Mutations at a nanobody interface with an MpsC domain

An arginine on a target helix, approached by three binder aspartates in the starting model, marks the site examined here. The target is a Na+-translocating membrane potential-generating system MpsC domain-containing protein from Clostridia, possibly a single domain of it, and the binder is a 113-residue nanobody. All structures and binding effects are computed predictions, with no experimental measurement behind them.

Target sequence: MLKNKPMLEKELKRLIVRIHREVYGKGPEDVWVQINYNIATFCCSKSLTHMEEFLLSVPGGEEEVLRLRKNVAGYIKPRLLSEIEIACGVKVLRLTADLCVRTKTLFGAILFQDGFDEKPF

Starting nanobody: EVQLVESGGGVVQPGGSLRLSCVASRITPDVDIDAWYRQTPGNQRDWLATIYLTGGASYADSVKGRFTVSRDNAKNTVYLQMNSLRPEDTALYYCRDDLYDYWGQGTLVTVSS

Co-folded model of the target and the binder:
């Protein structure tokens, strides 16, 4: 029932790297994941593709990168939710992610139905 | 140093089965083999299956219901059971730990009459 928290954090890192590589052709360079009870937070640095990097240098390009990432994320979300649930063995209630173009960072959180450690209160 | 060694490839008729194996040449706590990929000439490596530490597995749509990934922790070995093989499954098959940018030599599977 209770899984080793560092092991689950590693599994989520693997999943994030693989799906990002599969969808965008490039995995993020640095990924961290931290689980607290029923919430996992994650951060992926250096996550932009070469094409996206180029777009950041032209007028209006930032808006195009954000729009593309939002649209693509919408299409992969059902698969991503399913794979997270299989990897962790717990139902996902919410998944949110956002891209900070200034720092080239993809970050977000996963809210699970049940916790992986003792309830904080 | 760790080497991933894939084995079990060969020539098989359509509808046949093969079981691939993957083992690390040296067991270390840093490397957890978890995934299978395949590659046809001129194409990128395609993800096929991942086995999670929870015991669950995920599959690409092209192989769901035909392929099964499993792990033997005592032997630090990951398997890919391939059933109902088709000519389009002909490829070089690789295993890996998805956290690391490392590939072995692969094992060749050929499906032909």
């Amino acid at each position: 029932m209770l899984k080793n928290k560092p092991m689950l954090e590693k599994e989520l890192k693997r999943l994030i790297v693989r799906i990002h590589r599969e969808v965008y052709g490039k995995g993020p360079e640095d990924v961290w994941v931290q689980i607290n009870y029923n919430i996992a937070t994650f951060c992926c640095s250096k996550s932009l593709t070469h094409m996206e990097e180029f777009l950041l240098s032209v007028p209006g390009g930032e808006e195009e990168v954000l729009r593309l990432r939002k649209n693509v994320a919408g299409y992969i979300k059902p698969r991503l939710l399913s794979e997270i649930e299989i990897a962790c063995g717990v139902k996902v209630l919410r998944l949110t992610a956002d891209l900070c173009v200034r720092t080239k960072t993809l970050f977000g959180a996963i809210l699970f139905q049940d916790g992986f450690d003792e309830k904080p209160f | 140093e760790v080497q991933l060694v894939e084995s079990g490839g060969g020539v098989v008729q359509p509808g046949g089965s093969l079981r691939l194996s993957c083992v690390a040449s040296r067991i270390t706590p840093d490397v957890d083999i978890d995934a299978w990929y395949r590659q046809t000439p001129g194409n990128q490596r395609d993800w096929l299956a991942t086995i999670y530490l929870t015991g669950g597995a995920s599959y690409a749509d092209s192989v769901k219901g035909r392929f099964t990934v499993s792990r033997d922790n005592a032997k630090n070995t990951v398997y890919l059971q391939m059933n109902s093989l088709r000519p389009e499954d002909t490829a070089l098959y690789y295993c890996r730990d998805d956290l690391y940018d490392y590939w072995g030599q692969g094992t060749l599977v050929t499906v032909s009459s």

Numbering is sequential along each chain and follows no antibody scheme. The arginine is target R14, which shares a charged helical face with K10, E11, R18 and R21. Binder CDR1 and CDR3 lie against this face, while CDR2 reaches across to target E83, I86 and A87. All mutations are in the binder, and each mutant is built on and compared with the baseline, the best design up to that point.

Per the model, binding after G56M/A57R moves downward from the baseline. Both original CDR2 residues only graze target I86, and the mutant has no reliable placement on the target. Long side chains may crowd this edge of the interface, or the loop may need the flexibility of glycine. Neither mutation is kept.

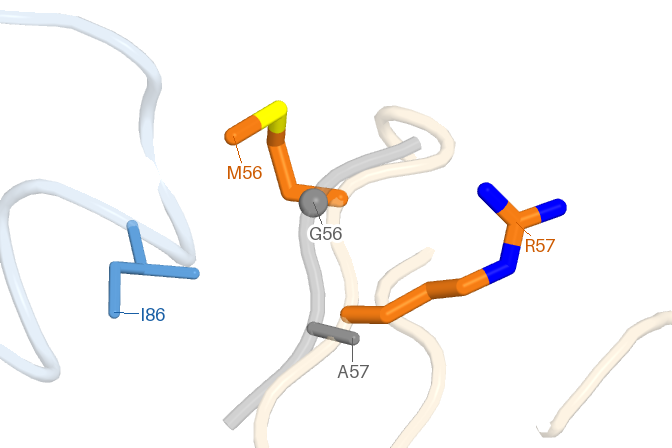
G56M/A57R beside target I86, with old side chains in gray, new ones in orange and target residues in blue, as in all close-ups. Here and below, any dashes link polar atoms that lie close in one sampled model; the text goes by what most predictions agree on, which may be fewer bonds.

With D97E, the predicted interface is about as good as the baseline's. D97 in CDR3 forms a salt bridge with target R14, whereas the longer glutamate finds no lasting partner. Elsewhere, binder D34 and R96 gain packing against target R14 and R21, respectively, while binder T54 loses contacts with target I86 and C88. The retained negative charge may suffice near R14 even without a fixed pairing. D97 stays.

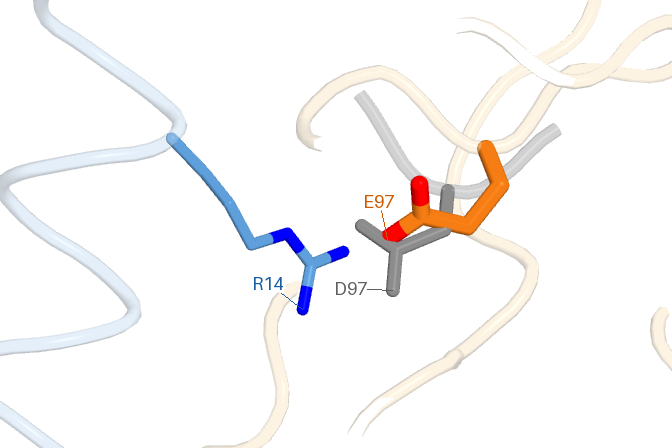
D97E beside target R14.

Mutant S58P is predicted to be a weaker binder. S58 in CDR2 rests against target E83, and with proline the binding mode becomes uncertain. Proline removes both the hydroxyl and the backbone NH and restricts the chain, any of which could unsettle this contact. Serine is retained.

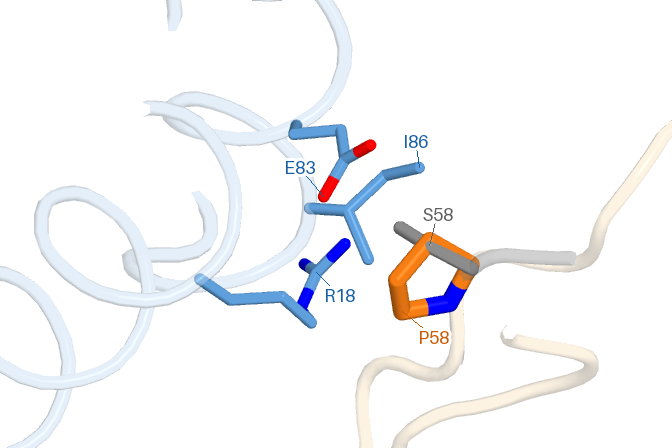
S58P with target R18, E83 and I86.

Put simply, T50W/T54N is expected to make the nanobody hold the target more tightly. In CDR2, T50 hydrogen-bonds to target R18, whereas W50 lies against target R18, I19 and E83. N54 preserves the threonine's hydrogen bonds to the backbone of target I86 and A87 but gives up its packing against K3, A87 and C88.

Around these mutations, binder D34 gains a salt bridge with target R18, binder W47 and Y52 lose their contacts with that arginine, and binder S58 now hydrogen-bonds to target E83. The broad indole plausibly fills space that threonine leaves open, although neither mutation is tested alone. This mutant becomes the baseline.

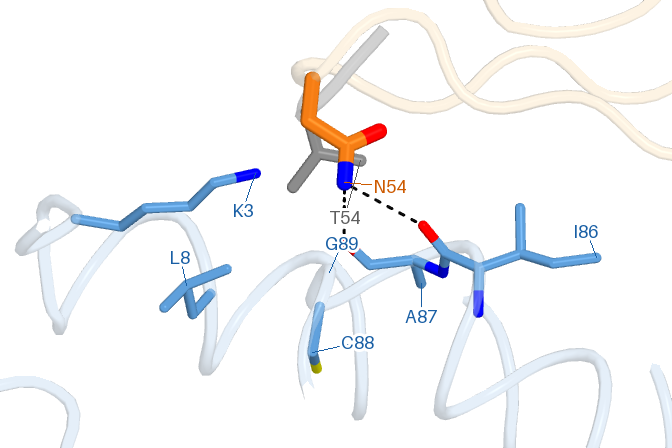
T54N with target K3, I86, A87 and C88.

Modelled binding after W50D/N54Y falls far below the baseline, and no dependable complex emerges. Aspartate replaces the ring that covers target R18, I19 and E83 with a small charge near an acidic residue. Tyrosine replaces the compact amide that bonds to the backbone of target I86 and A87. Either could be responsible, and both are discarded.

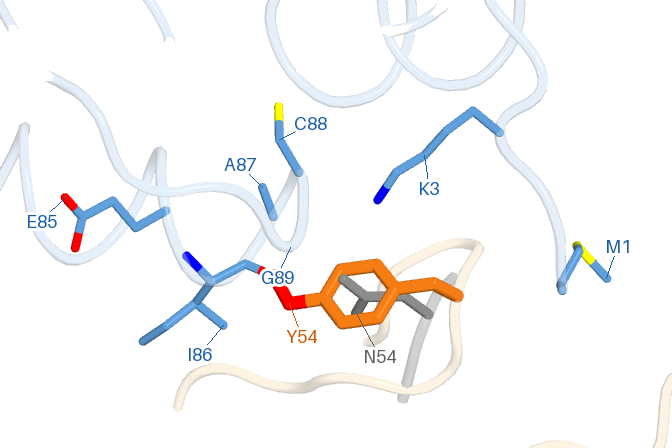
N54Y with target K3, I86, A87 and C88.

For Y52R/G56R, the computed interface is much worse than the baseline's. Y52 in CDR2 lies against target E11, I86 and A87 and hydrogen-bonds to E83, while G56 only skims I86. The mutant cannot be placed with confidence. Although arginine could in principle pair with the nearby glutamates, it probably substitutes poorly for a flat ring, and added bulk at 56 may contribute. The baseline stands.

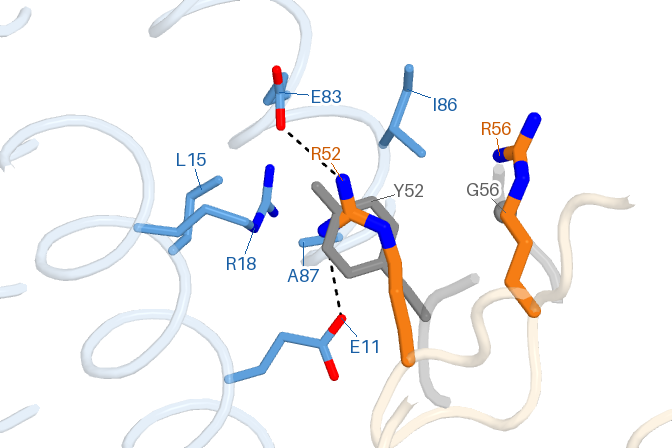
Y52R/G56R with target E11, E83, I86 and A87.

Mutant S58E behaves in the prediction as a severely compromised binder. The serine's hydrogen bond to target E83 gives way to an unresolved binding mode. Glutamate is longer and would bring a like charge toward E83, so both size and repulsion are possible causes. It is rejected.

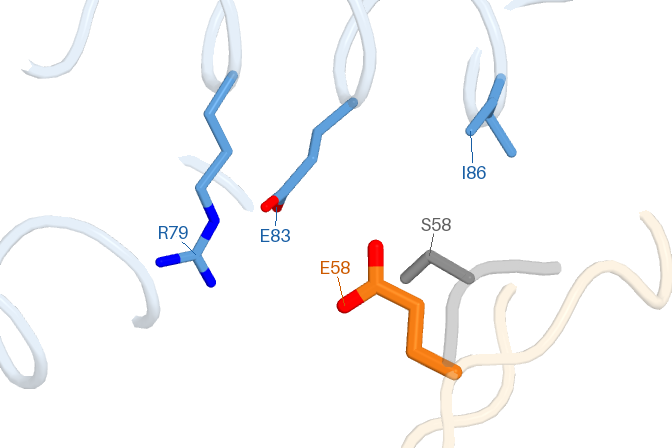
S58E with target R79, E83 and I86.

S58R is expected to make the nanobody stick far less tightly. Its charge complements target E83, yet no credible arrangement replaces the serine's hydrogen bond. With proline, glutamate and arginine all unfavorable, position 58 appears to need a small polar residue more than a particular charge. S58 remains.

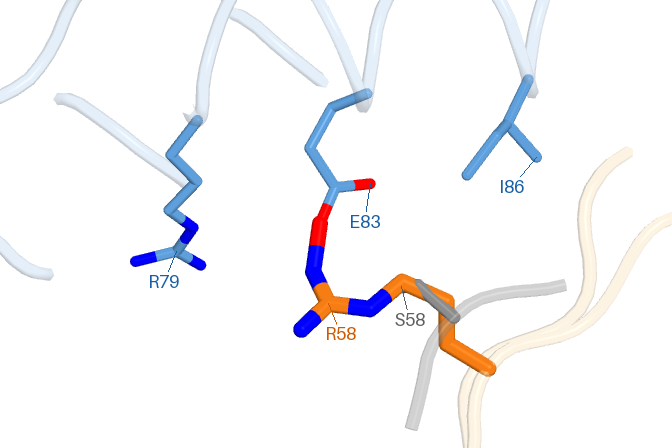
S58R with target R79, E83 and I86.

After Y52F/L99Q, predicted binding drops sharply, and the position of the nanobody is poorly defined. Phenylalanine keeps the ring but lacks the hydroxyl that bonds to target E83. In CDR3, glutamine puts a polar group where L99 leans on target R14. Both losses are plausible costs that this pair cannot separate, and neither mutation is adopted.

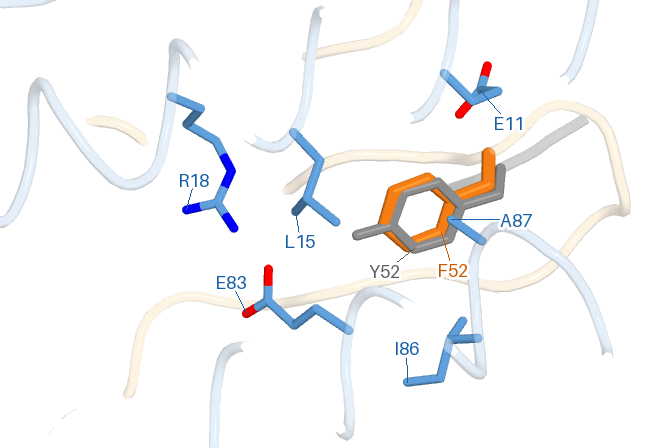
Y52F with target E11, E83, I86 and A87.

The modelled interface of A57F is far poorer than that of the baseline. A57 makes only glancing contact with target I86, and the phenylalanine mutant yields no trustworthy pose. As with G56M/A57R, the result suggests that slight contact here does not mean room for a large side chain. Alanine is kept.

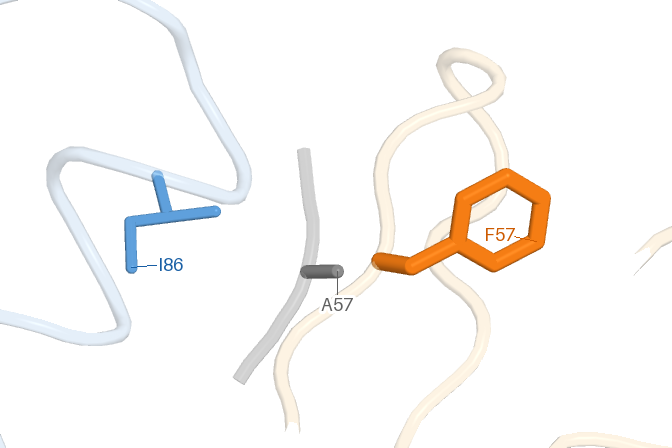
A57F beside target I86.

Mutant D32E/L53N is predicted to bind about as well as the baseline. In CDR1, D32 forms salt bridges with target K10 and R14. E32 loses these, hydrogen-bonds to R14 through the backbone and brings its charge close to target E11. In CDR2, N53 retains the leucine's packing against target M7 and E11 and its backbone hydrogen bond to E11, and adds a side-chain bond to E11. Gains and losses may cancel, and the baseline is unchanged.

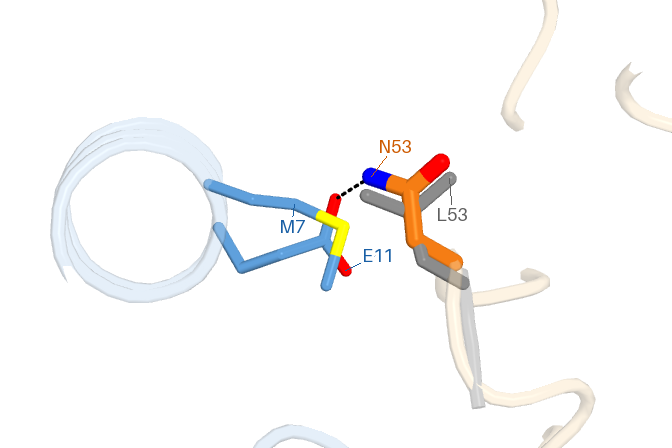
L53N with target M7 and E11.

In short, D32Q should tighten binding, according to the model. Glutamine also forfeits the salt bridges with target K10 and R14, but it hydrogen-bonds to target E11, lies along R14 and bonds to it through the backbone. Binder D98 loses its packing against target R18. The comparison with E32 suggests that a neutral amide suits this spot because it can bond to E11 where an acid is repelled. D32Q enters the baseline.

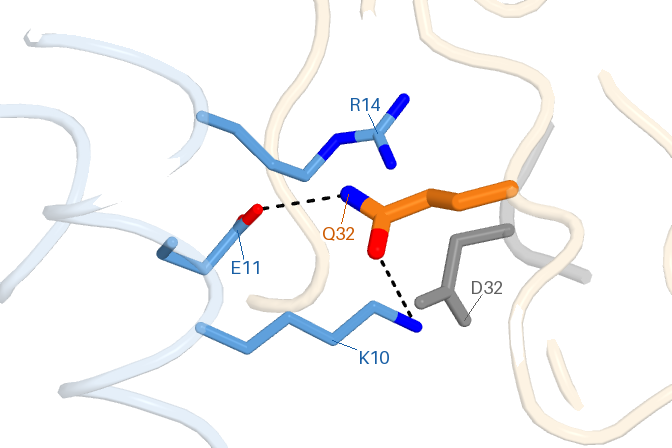
D32Q with target K10, E11 and R14.

Computed binding after Y52M moves steeply downward, with no well-defined complex. Methionine is hydrophobic, but it offers neither a flat ring against target E11, I86 and A87 nor a hydroxyl for E83. This single mutation shows the position to be sensitive on its own, so Y52 is retained.

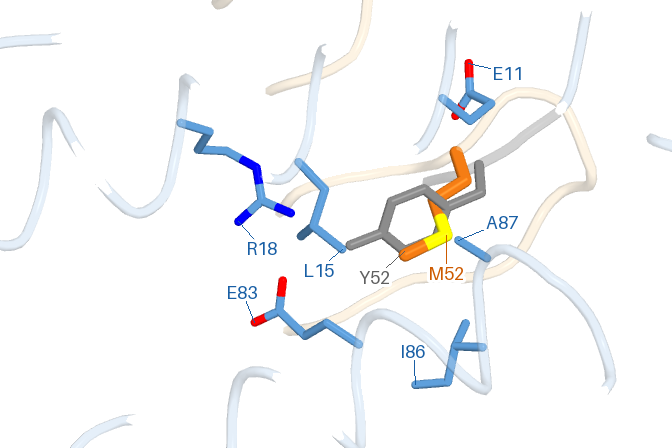
Y52M with target E11, E83, I86 and A87.

With D34Y/Y52L, the predicted interface is much inferior to the baseline's, and the pose is unreliable. D34 in CDR1 forms salt bridges with target R14 and R18, which tyrosine cannot do, and leucine at 52 again lacks the ring and hydroxyl. Given Y52M, the change at 52 might explain the loss alone, leaving the cost of D34Y unknown. Both are dropped.

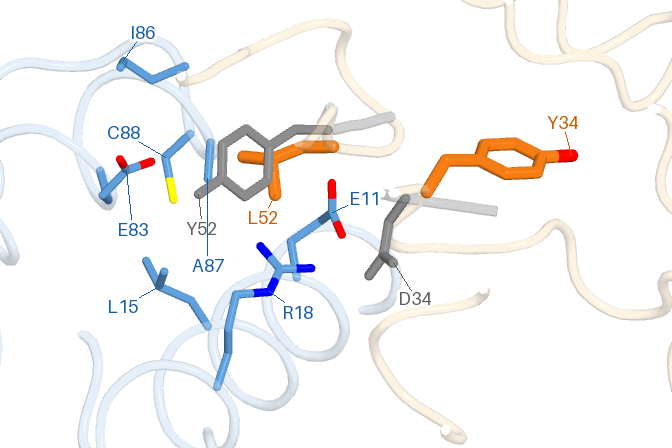
D34Y/Y52L laid onto the baseline's pose, with target E11, R18, E83, I86 and A87.

Mutant Y100N is modelled as an improved binder. Tyrosine and asparagine at this CDR3 position both merely brush target R14, and the only contact gained is renewed packing of binder D98 against target R18. The smaller residue may let the loop settle differently, but the contacts do not clearly explain the gain. Y100N is carried forward.

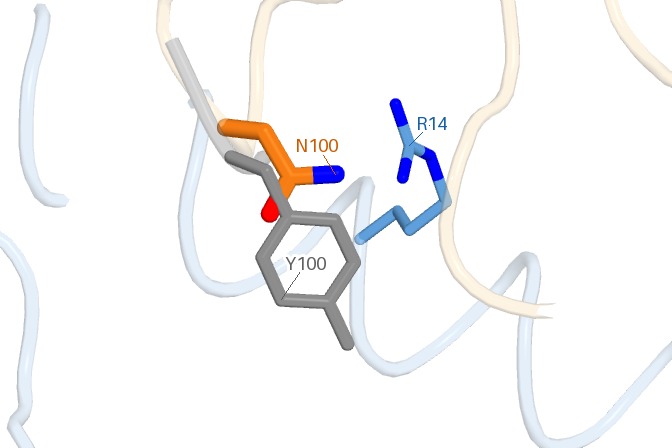
Y100N beside target R14.

Y52R/R96M is expected to loosen the nanobody's hold greatly. Methionine removes the positive charge that R96 in CDR3 places near target R21, which might seem helpful. Arginine at 52, however, again displaces the tyrosine that meets target E11, E83, I86 and A87, and no convincing pose results. Any benefit of R96M could be masked, and neither mutation is kept.

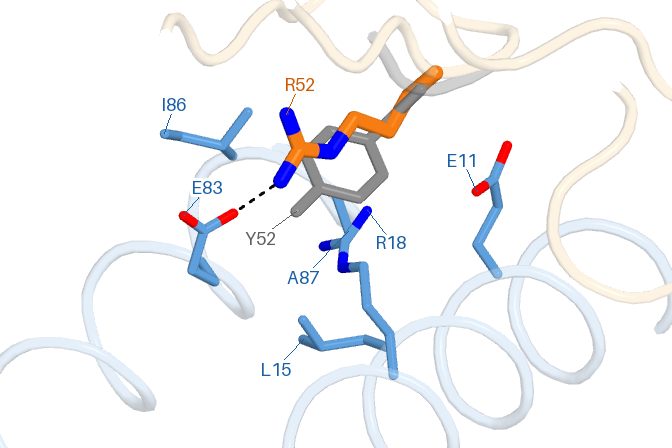
Y52R with target E11, E83, I86 and A87.

Per the model, binding after D97Q ends far below the baseline. The salt bridge with target R14 disappears, and glutamine makes no persistent contact. Binder P29 and Q32 lose backbone hydrogen bonds to target K10 and R14, respectively, and binder D34 loses its salt bridge with target R18, although binder Y52 regains a hydrogen bond to R18. Since D97E is tolerated in an earlier baseline without the salt bridge, negative charge itself appears to matter here. D97 is retained.

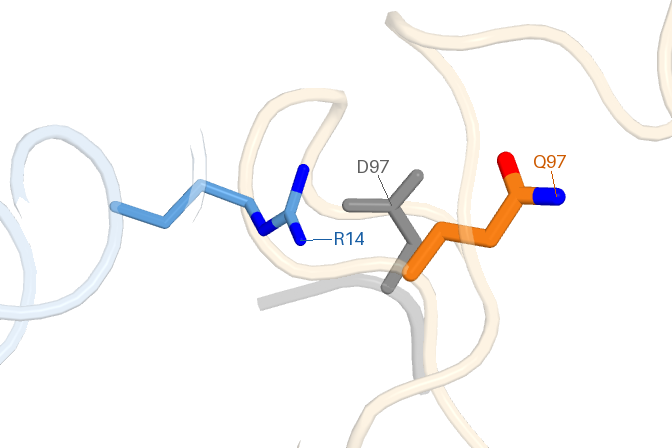
D97Q beside target R14.

The best design overall carries D32Q/T50W/T54N/Y100N. It is predicted to bind far better than the starting nanobody, and its interface is modelled with confidence.

Final nanobody: EVQLVESGGGVVQPGGSLRLSCVASRITPDVQIDAWYRQTPGNQRDWLAWIYLNGGASYADSVKGRFTVSRDNAKNTVYLQMNSLRPEDTALYYCRDDLNDYWGQGTLVTVSS

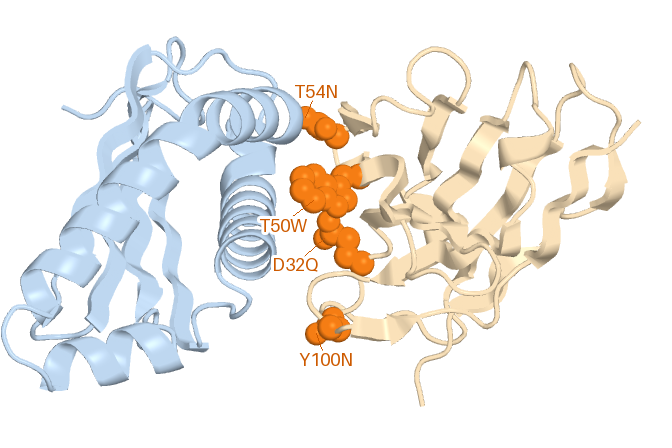
The final complex, with the target in pale blue, the binder in pale orange and side chains that differ from the start as orange spheres.

The predictions favor a binder that meets target R14 and R18 with acidic side chains, supplied by D34, D97 and D98, with the evidence for charge clearest at 97. Beside target E11, they favor a neutral amide at binder position 32. Binder L99 covers target R14 and V17, and position 100 does better with asparagine than tyrosine.

In CDR2, the favored arrangement has tryptophan at 50 against target R18, I19 and E83, together with asparagine at 54 bonding to the backbone of target I86 and A87. Tyrosine at 52 supplies both a ring and a hydrogen bond to target E83, which serine at 58 also engages. Position 53, against target M7 and E11, appears to accept leucine or asparagine. The predictions argue against replacing Y52, neutralizing D97, putting proline at 58 or adding bulk at positions 56 to 58, even when the new charge looks complementary.